Engineer: The target is polyketide cyclase from Amycolatopsis: MRHETIVDIQAGTDAVWPVLRDVADWPDWCETVERVSLLGDGPFGVGARARVKQPKMAELTWEVTELAPDSSFTWRTKGPGYVIEGGHFLTPLADGGTRARLTLDVTGPLAPLLWLLTGSRTRRYVDREGACLKRRCERTP

The starting minibinder is: NEEDEEDEDEEERERRFKKRIAKILTAILLRLYEAAKRSGTLNPKLLKDFEQIYEILVLEIND

A model of the two together, with the target as the first chain:
């Protein structure tokens, strides 16, 4: 089960990446994220974990599985019979902007049931996360 | 227009359907939990799995 959203942001990748990477600040600009708490004291990189609460969703623990500085990160959360993966990919555009691609992937034997019950909500949240990221990065500091 | 109103009604029907499914699954889950408890097969991992599934279902019921 897979969903993605793409937004083109009128800001350079060097301006977008810090906003995206600083996940503990997401609640300040993204209304689909109520709370993010980093677990542990290490840098945000592969193996970093965070608790994330979204409206009408269980609080989930996500672990970073891939991170390319200034470019992308992917994190994953596991439950009984399912794995949810969230991808965040930045590509520079010729005009100096950034294309952000946000992905959602749900796998496992219970993924179809989870998709049936919560899939429309989680797809909407991914779309809004993209829109929120664009608005946040296009504001003049 | 009437098509937009029908779409909104369909969303509400879908939401009610999901709530019914979540209620049925919750009843089944609770029966499985009780059976595991009675048979002495309820270990900490299984308990955590029950709790996680239960939370998902309750959130849908209360949506």
């Amino acid at each position: 089960m897979r969903h993605e959203t793409i937004v083109d942001i009128q800001a350079g990748t060097d301006a977008v990446w810090p906003v995206l990477r600083d996940v503990a600040d997401w609640p300040d600009w993204c209304e689909t994220v109520e709370r993010v708490s980093l677990l542990g004291d290490g840098p945000f990189g592969v193996g970093a974990r965070a608790r994330v609460k979204q409206p009408k969703m269980a609080e989930l623990t996500w672990e970073v599985t891939e991170l390319a500085p200034d470019s992308s990160f992917t994190w994953r959360t596991k439950g009984p019979g399912y794995v949810i993966e969230g991808g965040h990919f930045l590509t520079p555009l010729a005009d100096g902007g950034t294309r952000a691609r946000l992905t959602l992937d749900v796998t496992g034997p219970l993924a179809p049931l989870l998709w049936l019950l919560t899939g429309s909500r989680t797809r909407r949240y991914v779309d809004r996360e993209g829109a929120c990221l664009k608005r946040r990065c296009e504001r003049t500091p | 227009n009437e098509e937009d109103e029908e779409d909104e009604d369909e969303e509400e029907r879908e939401r009610r359907f999901k709530k019914r499914i979540a209620k049925i699954l919750t009843a089944i889950l609770l029966r499985l939990y009780e059976a595991a408890k009675r048979s002495g097969t309820l270990n900490p991992k299984l308990l955590k799995d029950f709790e996680q599934i239960y939370e998902i279902l309750v959130l849908e019921i209360n949506d």

Analyst: All structures and binding outcomes here are computed predictions, not measurements.

Engineer: What does changing the binder's glutamine 52 to asparagine do?

Analyst: The modelled interface deteriorates. At this site on the binder's second helix, both side chains lie against target Pro80. Asparagine adds a hydrogen bond to target Tyr82, so the contacts don't explain the loss.

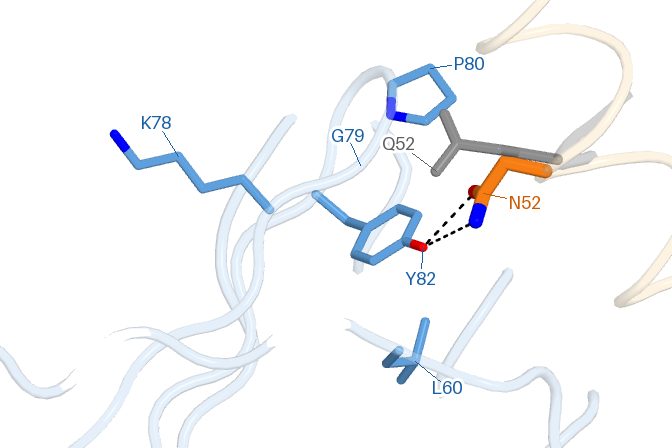
Glutamine 52 to asparagine, with the old side chain gray, the new one orange and target residues, including Pro80 and Tyr82, blue. Here and below, any dashes link polar atoms that lie close in one sampled model; some don't hold up in repeat predictions, and the text doesn't count them.

Engineer: And aspartate 63 to tyrosine, at the binder's tail?

Analyst: Predicted binding is reduced. Aspartate forms salt bridges with target Lys56 and Arg121. Tyrosine rests against both, but a neutral ring probably cannot replace that charge pairing.

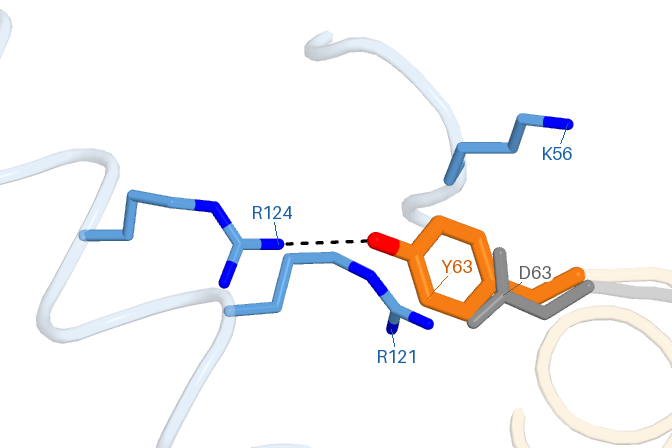
Aspartate 63 to tyrosine, beside target Lys56, Arg121 and Arg124.

Engineer: How about aspartate 49 to arginine, in the second helix?

Analyst: That is a predicted loss. Aspartate touches Pro80 in a target loop. With the longer, oppositely charged arginine, the binder has no reliable placement, so the cause is unclear.

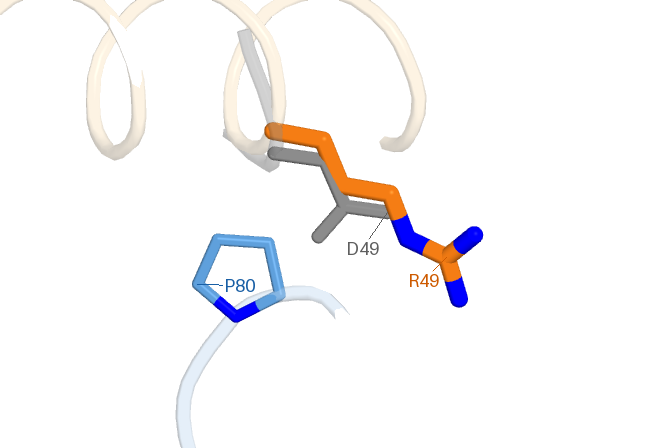
Aspartate 49 to arginine, near target Pro80.

Engineer: In the first helix, what about lysine 18 to leucine?

Analyst: The modelled interaction gets weaker. Lysine lies along target Leu117 and hydrogen bonds to target Ser120. Leucine, lacking a polar tip, meets target Leu116 instead, and binder Ile21 also loses contact with Leu117.

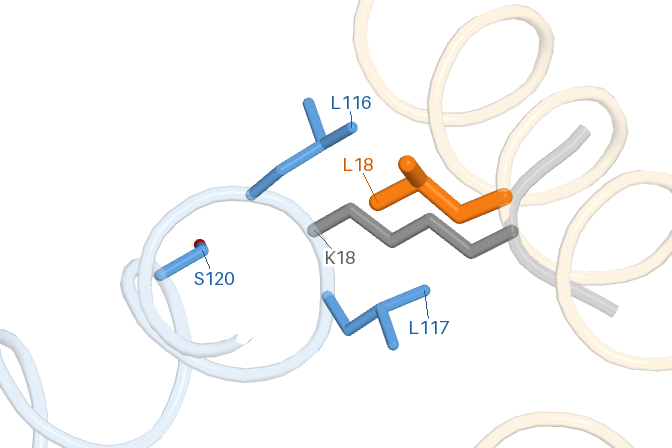
Lysine 18 to leucine, with target Leu116, Leu117 and Ser120.

Engineer: Still from the starting design, what about glutamine 52 to histidine?

Analyst: The modelled interface improves, making this the best design so far. Histidine keeps the contact with target Pro80 and both packs against and hydrogen bonds to target Tyr82, although binder Ile56 loosens from target Leu114. Asparagine also makes that hydrogen bond, so the ring's packing is the likelier benefit.

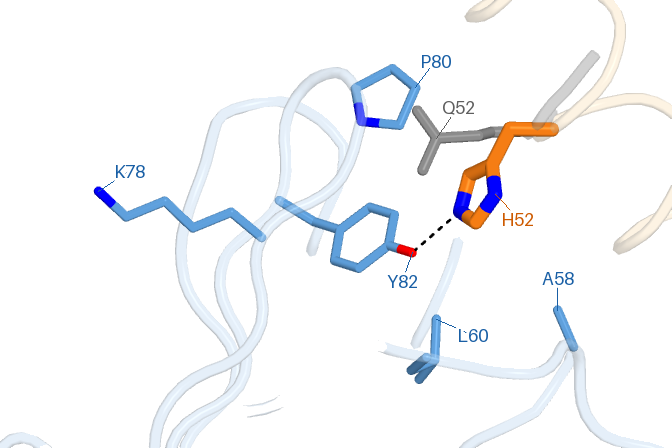
Glutamine 52 to histidine, beside target Pro80 and Tyr82.

Engineer: Keeping His52, what happens with leucine 59 to aspartate?

Analyst: Predicted binding is greatly reduced. This second-helix leucine nestles against the target loop of Lys56, Met57 and Ala58. With aspartate the binding position becomes uncertain, plausibly because a short, charged group covers that surface poorly.

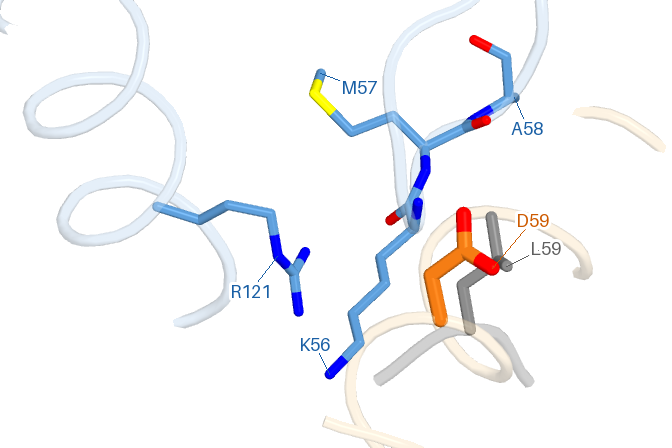
Leucine 59 to aspartate, by target Lys56, Met57 and Ala58.

Engineer: Suppose a design combines lysine 18 to tyrosine, leucine 57 to valine and glutamate 60 to threonine?

Analyst: It is much less likely to bind, by the model. Beforehand, binder Lys18 engages target Leu117 and Ser120, binder Leu57 grazes Leu117, and binder Glu60 touches target Leu117 and Thr118 while pairing with Arg121. No dependable arrangement emerges afterwards, and no single substitution can be blamed.

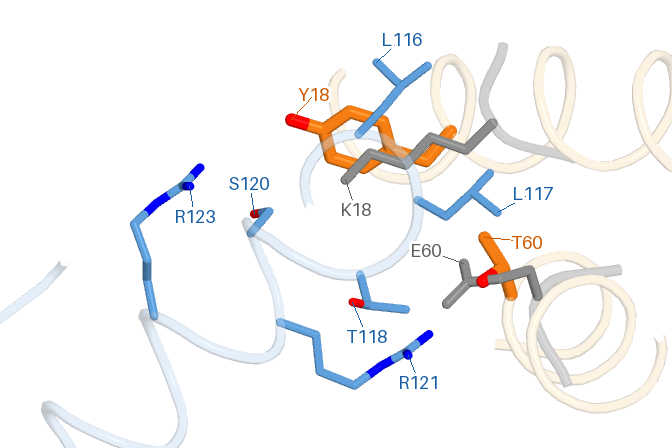
Glutamate 60 to threonine and lysine 18 to tyrosine, near target Leu117, Thr118, Ser120 and Arg121.

Engineer: What about glutamate 55 to alanine, isoleucine 56 to lysine and glutamate 60 to valine?

Analyst: Together they bring a large predicted loss. In the best design so far, Glu55 contacts target Ala58, Ile56 skims target Ala58, Tyr82 and Leu114, and Glu60 bridges to target Arg121. The variant cannot be placed confidently. Lysine's charge may be unwelcome among those largely nonpolar neighbours, but its effect isn't isolated.

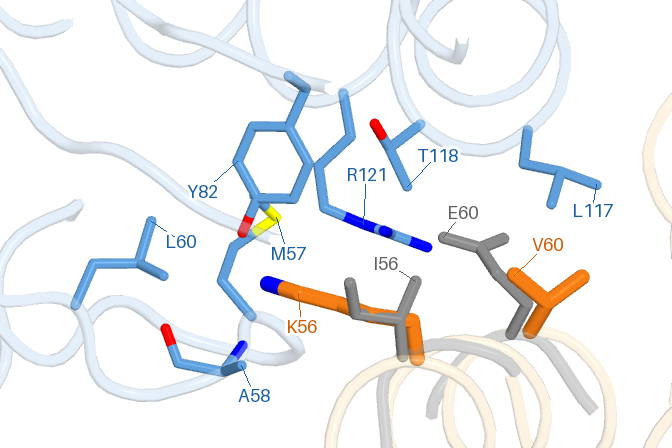
Glutamate 60 to valine and isoleucine 56 to lysine, overlaid on the earlier design's pose, with target Ala58, Tyr82, Leu117 and Arg121.

Engineer: And isoleucine 21 to valine, valine 58 to methionine and glutamate 60 to valine?

Analyst: Predicted binding is improved, and this becomes the best design so far. Binder Val21 touches target Leu117 as isoleucine does, while binder position 58 has no lasting contact either way. Binder Val60 keeps Leu117 but gives up target Thr118 and the Arg121 salt bridge, and binder Ile56 regains target Leu114. Better nonpolar fit may outweigh the lost bridge, though the credit belongs to the set.

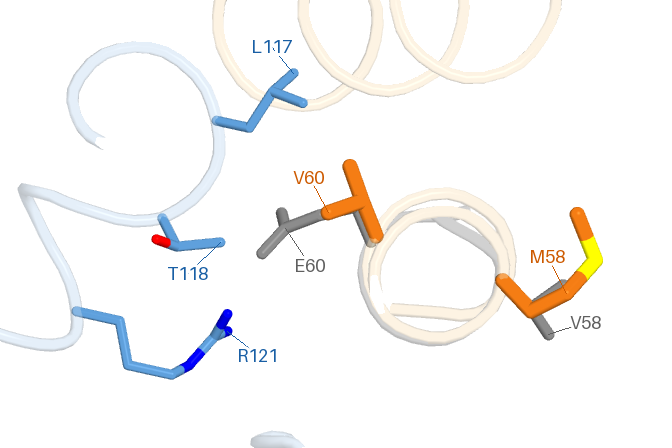
Glutamate 60 to valine and valine 58 to methionine, with target Leu117, Thr118 and Arg121.

Engineer: With those three carried forward, what does tyrosine 33 to arginine do?

Analyst: Predicted binding is essentially unchanged. Neither side chain at this first-helix position consistently reaches the target, which probably explains the indifference. Tyrosine stays.

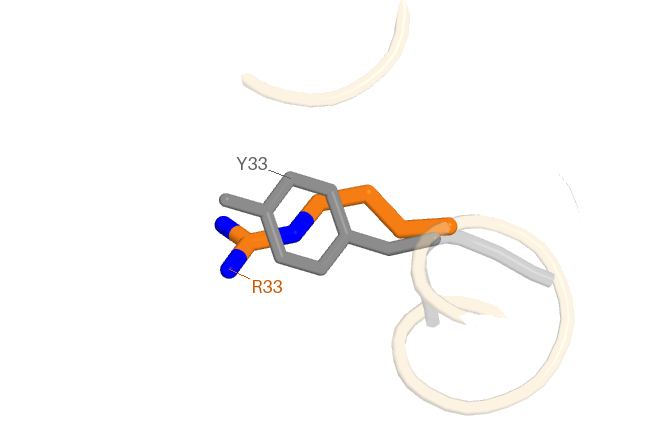
Tyrosine 33 to arginine, with no target residue close enough to draw.

Engineer: What if isoleucine 56, valine 60 and aspartate 63 all go to tryptophan?

Analyst: The modelled interface deteriorates sharply. The old residues respectively meet target Leu114, Leu117 and the charged pair Lys56 and Arg121. The new design finds no convincing position, perhaps because the bulky rings crowd the target helix while the tail loses its negative side chain.

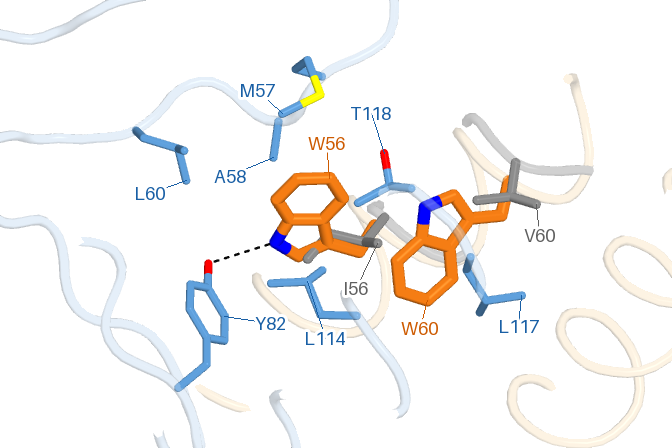
Isoleucine 56 to tryptophan and valine 60 to tryptophan, near target Tyr82, Leu114 and Leu117.

Engineer: How does a design with aspartate 49 to methionine, isoleucine 53 to valine and aspartate 63 to glutamine fare?

Analyst: The modelled interaction gets much weaker, and the binder shifts. Its positions 49 and 53 both leave target Pro80: methionine finds no stable partner, and valine moves to target Leu110 and Leu113. Glutamine replaces the tail's salt bridges with a hydrogen bond to target Arg121.

Binder Glu11 and Glu14 now pair with target Arg124, and Glu14 hydrogen bonds to target Ser120. However, binder Lys18, Val21 and Leu25 lose target Ser120, Leu117 and Leu113 respectively. The new polar contacts apparently don't compensate.

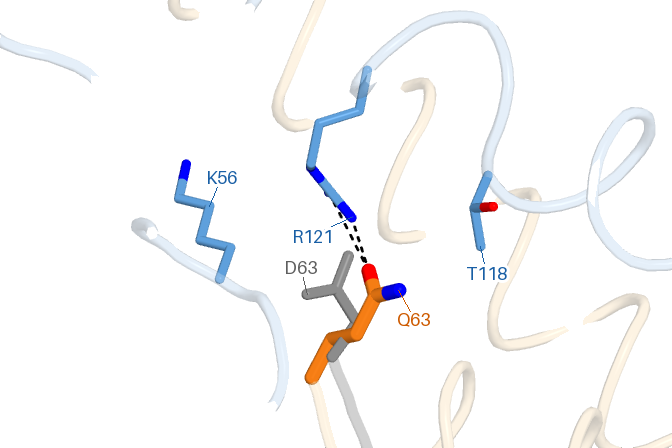
Aspartate 63 to glutamine, with the old binder overlaid on the new pose, near target Lys56, Thr118 and Arg121.

Engineer: What about alanine 22 to phenylalanine, in the first helix?

Analyst: The predicted loss is large. Alanine only brushes target Leu117, and with phenylalanine the binder's placement is unreliable. There is probably too little room for a ring.

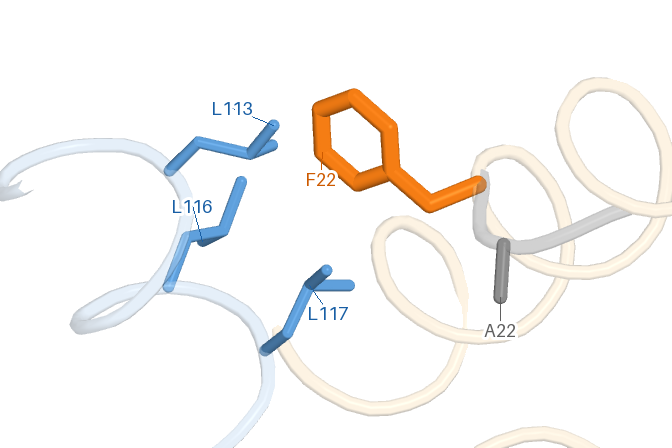
Alanine 22 to phenylalanine, by target Leu113, Leu116 and Leu117.

Engineer: And alanine 22 to valine, leucine 25 to phenylalanine and isoleucine 53 to arginine?

Analyst: By the model, that design is far less likely to bind. The original residues sit by target Leu117, Leu113 and Pro80 respectively, while the variant has no trustworthy pose. Extra bulk against the leucines or a charge beside the proline could be responsible.

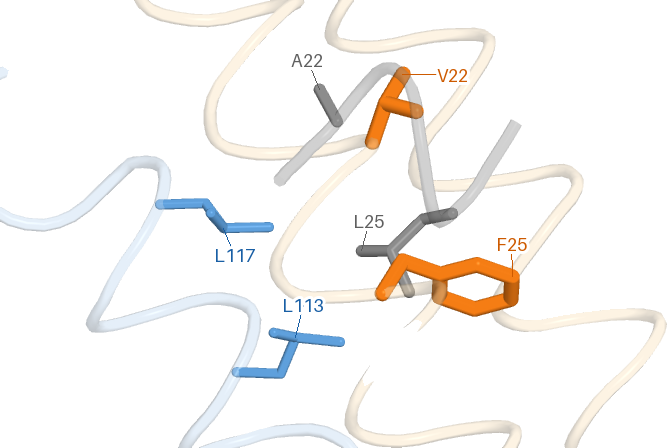
Leucine 25 to phenylalanine and alanine 22 to valine, with target Leu113 and Leu117.

Engineer: What does aspartate 63 to glutamate do?

Analyst: Predicted binding is reduced. Glutamate preserves the salt bridge to target Arg121 but loses the one to target Lys56. The charge is identical, so aspartate's shorter reach seems better suited to serving both.

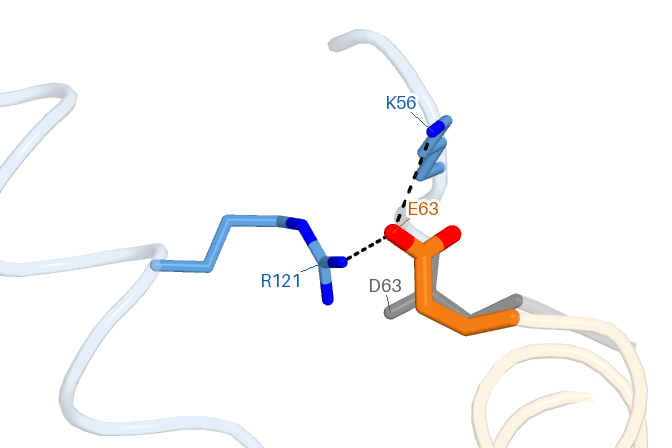
Aspartate 63 to glutamate, beside target Lys56 and Arg121.

Engineer: And leucine 59 to tyrosine?

Analyst: The modelled interaction stays about the same, so leucine remains. Tyrosine covers the same target residues, Lys56, Met57 and Ala58. Given the aspartate result here, the loop appears to want a sizeable nonpolar surface, aromatic or not.

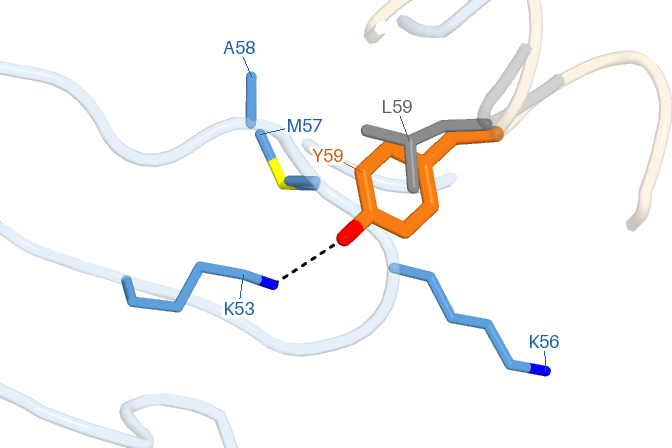
Leucine 59 to tyrosine, by target Lys56, Met57 and Ala58.

Engineer: How about lysine 18 to methionine?

Analyst: The modelled interface deteriorates. Methionine retains target Leu117 and adds Leu116, but the hydrogen bond to target Ser120 disappears. Leucine loses it too, suggesting that lysine's polar tip matters.

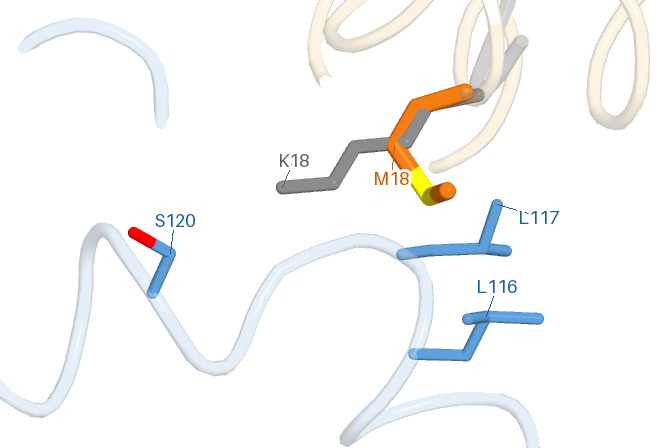
Lysine 18 to methionine, with target Leu116, Leu117 and Ser120.

Engineer: What happens with aspartate 63 to arginine?

Analyst: Predicted binding is sharply reduced. The salt bridges to target Lys56 and Arg121 vanish, and the new positive side chain lies against Arg121. Repulsion probably explains why this costs more than tyrosine or glutamate.

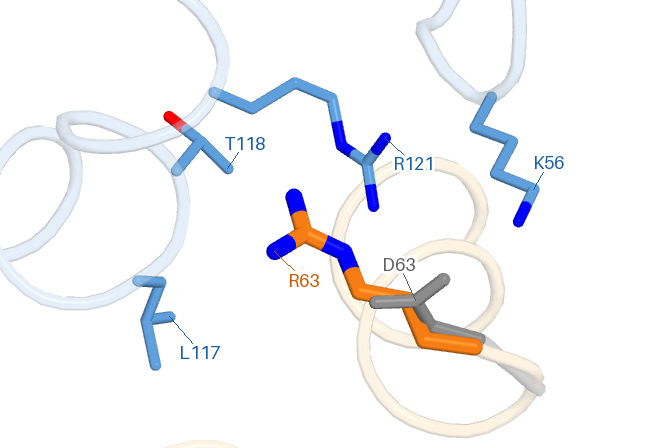
Aspartate 63 to arginine, near target Lys56 and Arg121.

Engineer: And leucine 25 to alanine, in the first helix?

Analyst: That gives a predicted gain, and the substitution is kept. Leucine presses against target Leu113, which alanine hardly reaches. Meanwhile, binder Val21 gains target Leu116 and binder Ala22 settles onto target Leu117. The smaller side chain seems to let the helices sit closer.

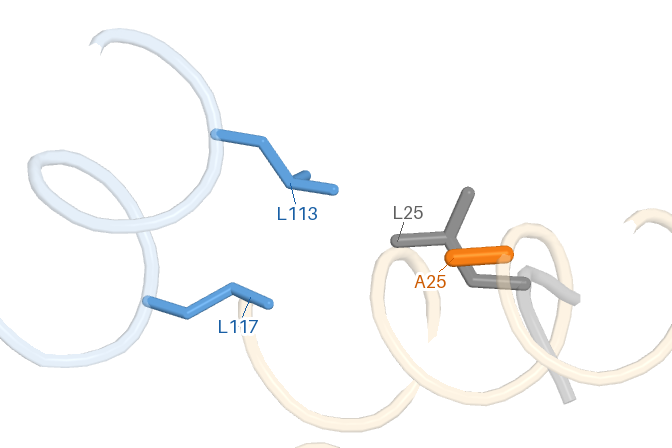
Leucine 25 to alanine, beside target Leu113 and Leu117.

Engineer: Which design is best overall?

Analyst: The one combining isoleucine 21 to valine, leucine 25 to alanine, glutamine 52 to histidine, valine 58 to methionine and glutamate 60 to valine. Its predicted binding is greatly improved over the start, and its interface is modelled with confidence.

Its sequence is: NEEDEEDEDEEERERRFKKRVAKIATAILLRLYEAAKRSGTLNPKLLKDFEHIYEILMLVIND

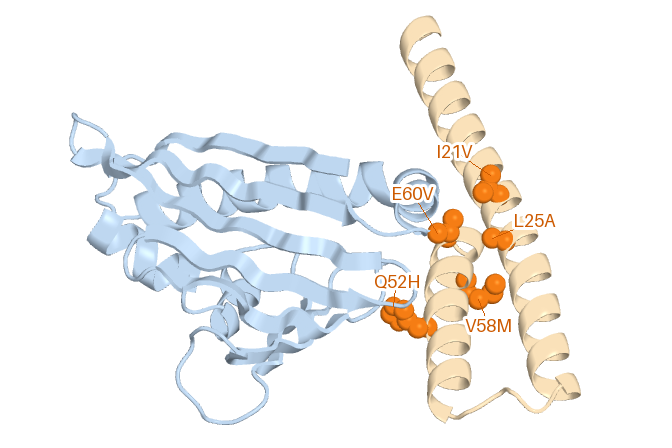
The whole final complex, with the target pale blue, the binder pale orange and side chains that differ from the start as orange spheres.

Engineer: So what does this target want from a binder?

Analyst: The predictions favor compact nonpolar side chains along the target's leucine-rich helix. Binder Val21, Ala22 and Val60 gather around target Leu117, binder Phe17 and Val21 cover target Leu116, and binder Ile56 meets target Leu114. A small residue at binder position 25 appears to help them fit.

Around target Pro80, they favor keeping binder Asp49 and Ile53, with His52 offering a ring and a hydrogen bond to target Tyr82. The target loop from Lys56 to Ala58 takes leucine or tyrosine at binder position 59, alongside Glu55. The favored polar anchors are binder Lys18 for target Ser120, and binder Asp63 for target Lys56 and Arg121.

On the binder, the predictions argue against a bulky ring at 22, a nonpolar replacement at 18, arginine at 49, aspartate at 59, and replacing Asp63, especially with a positive charge. Added bulk or positive charge at 53, 56 and 60 also looks risky, though that evidence comes only from combined substitutions.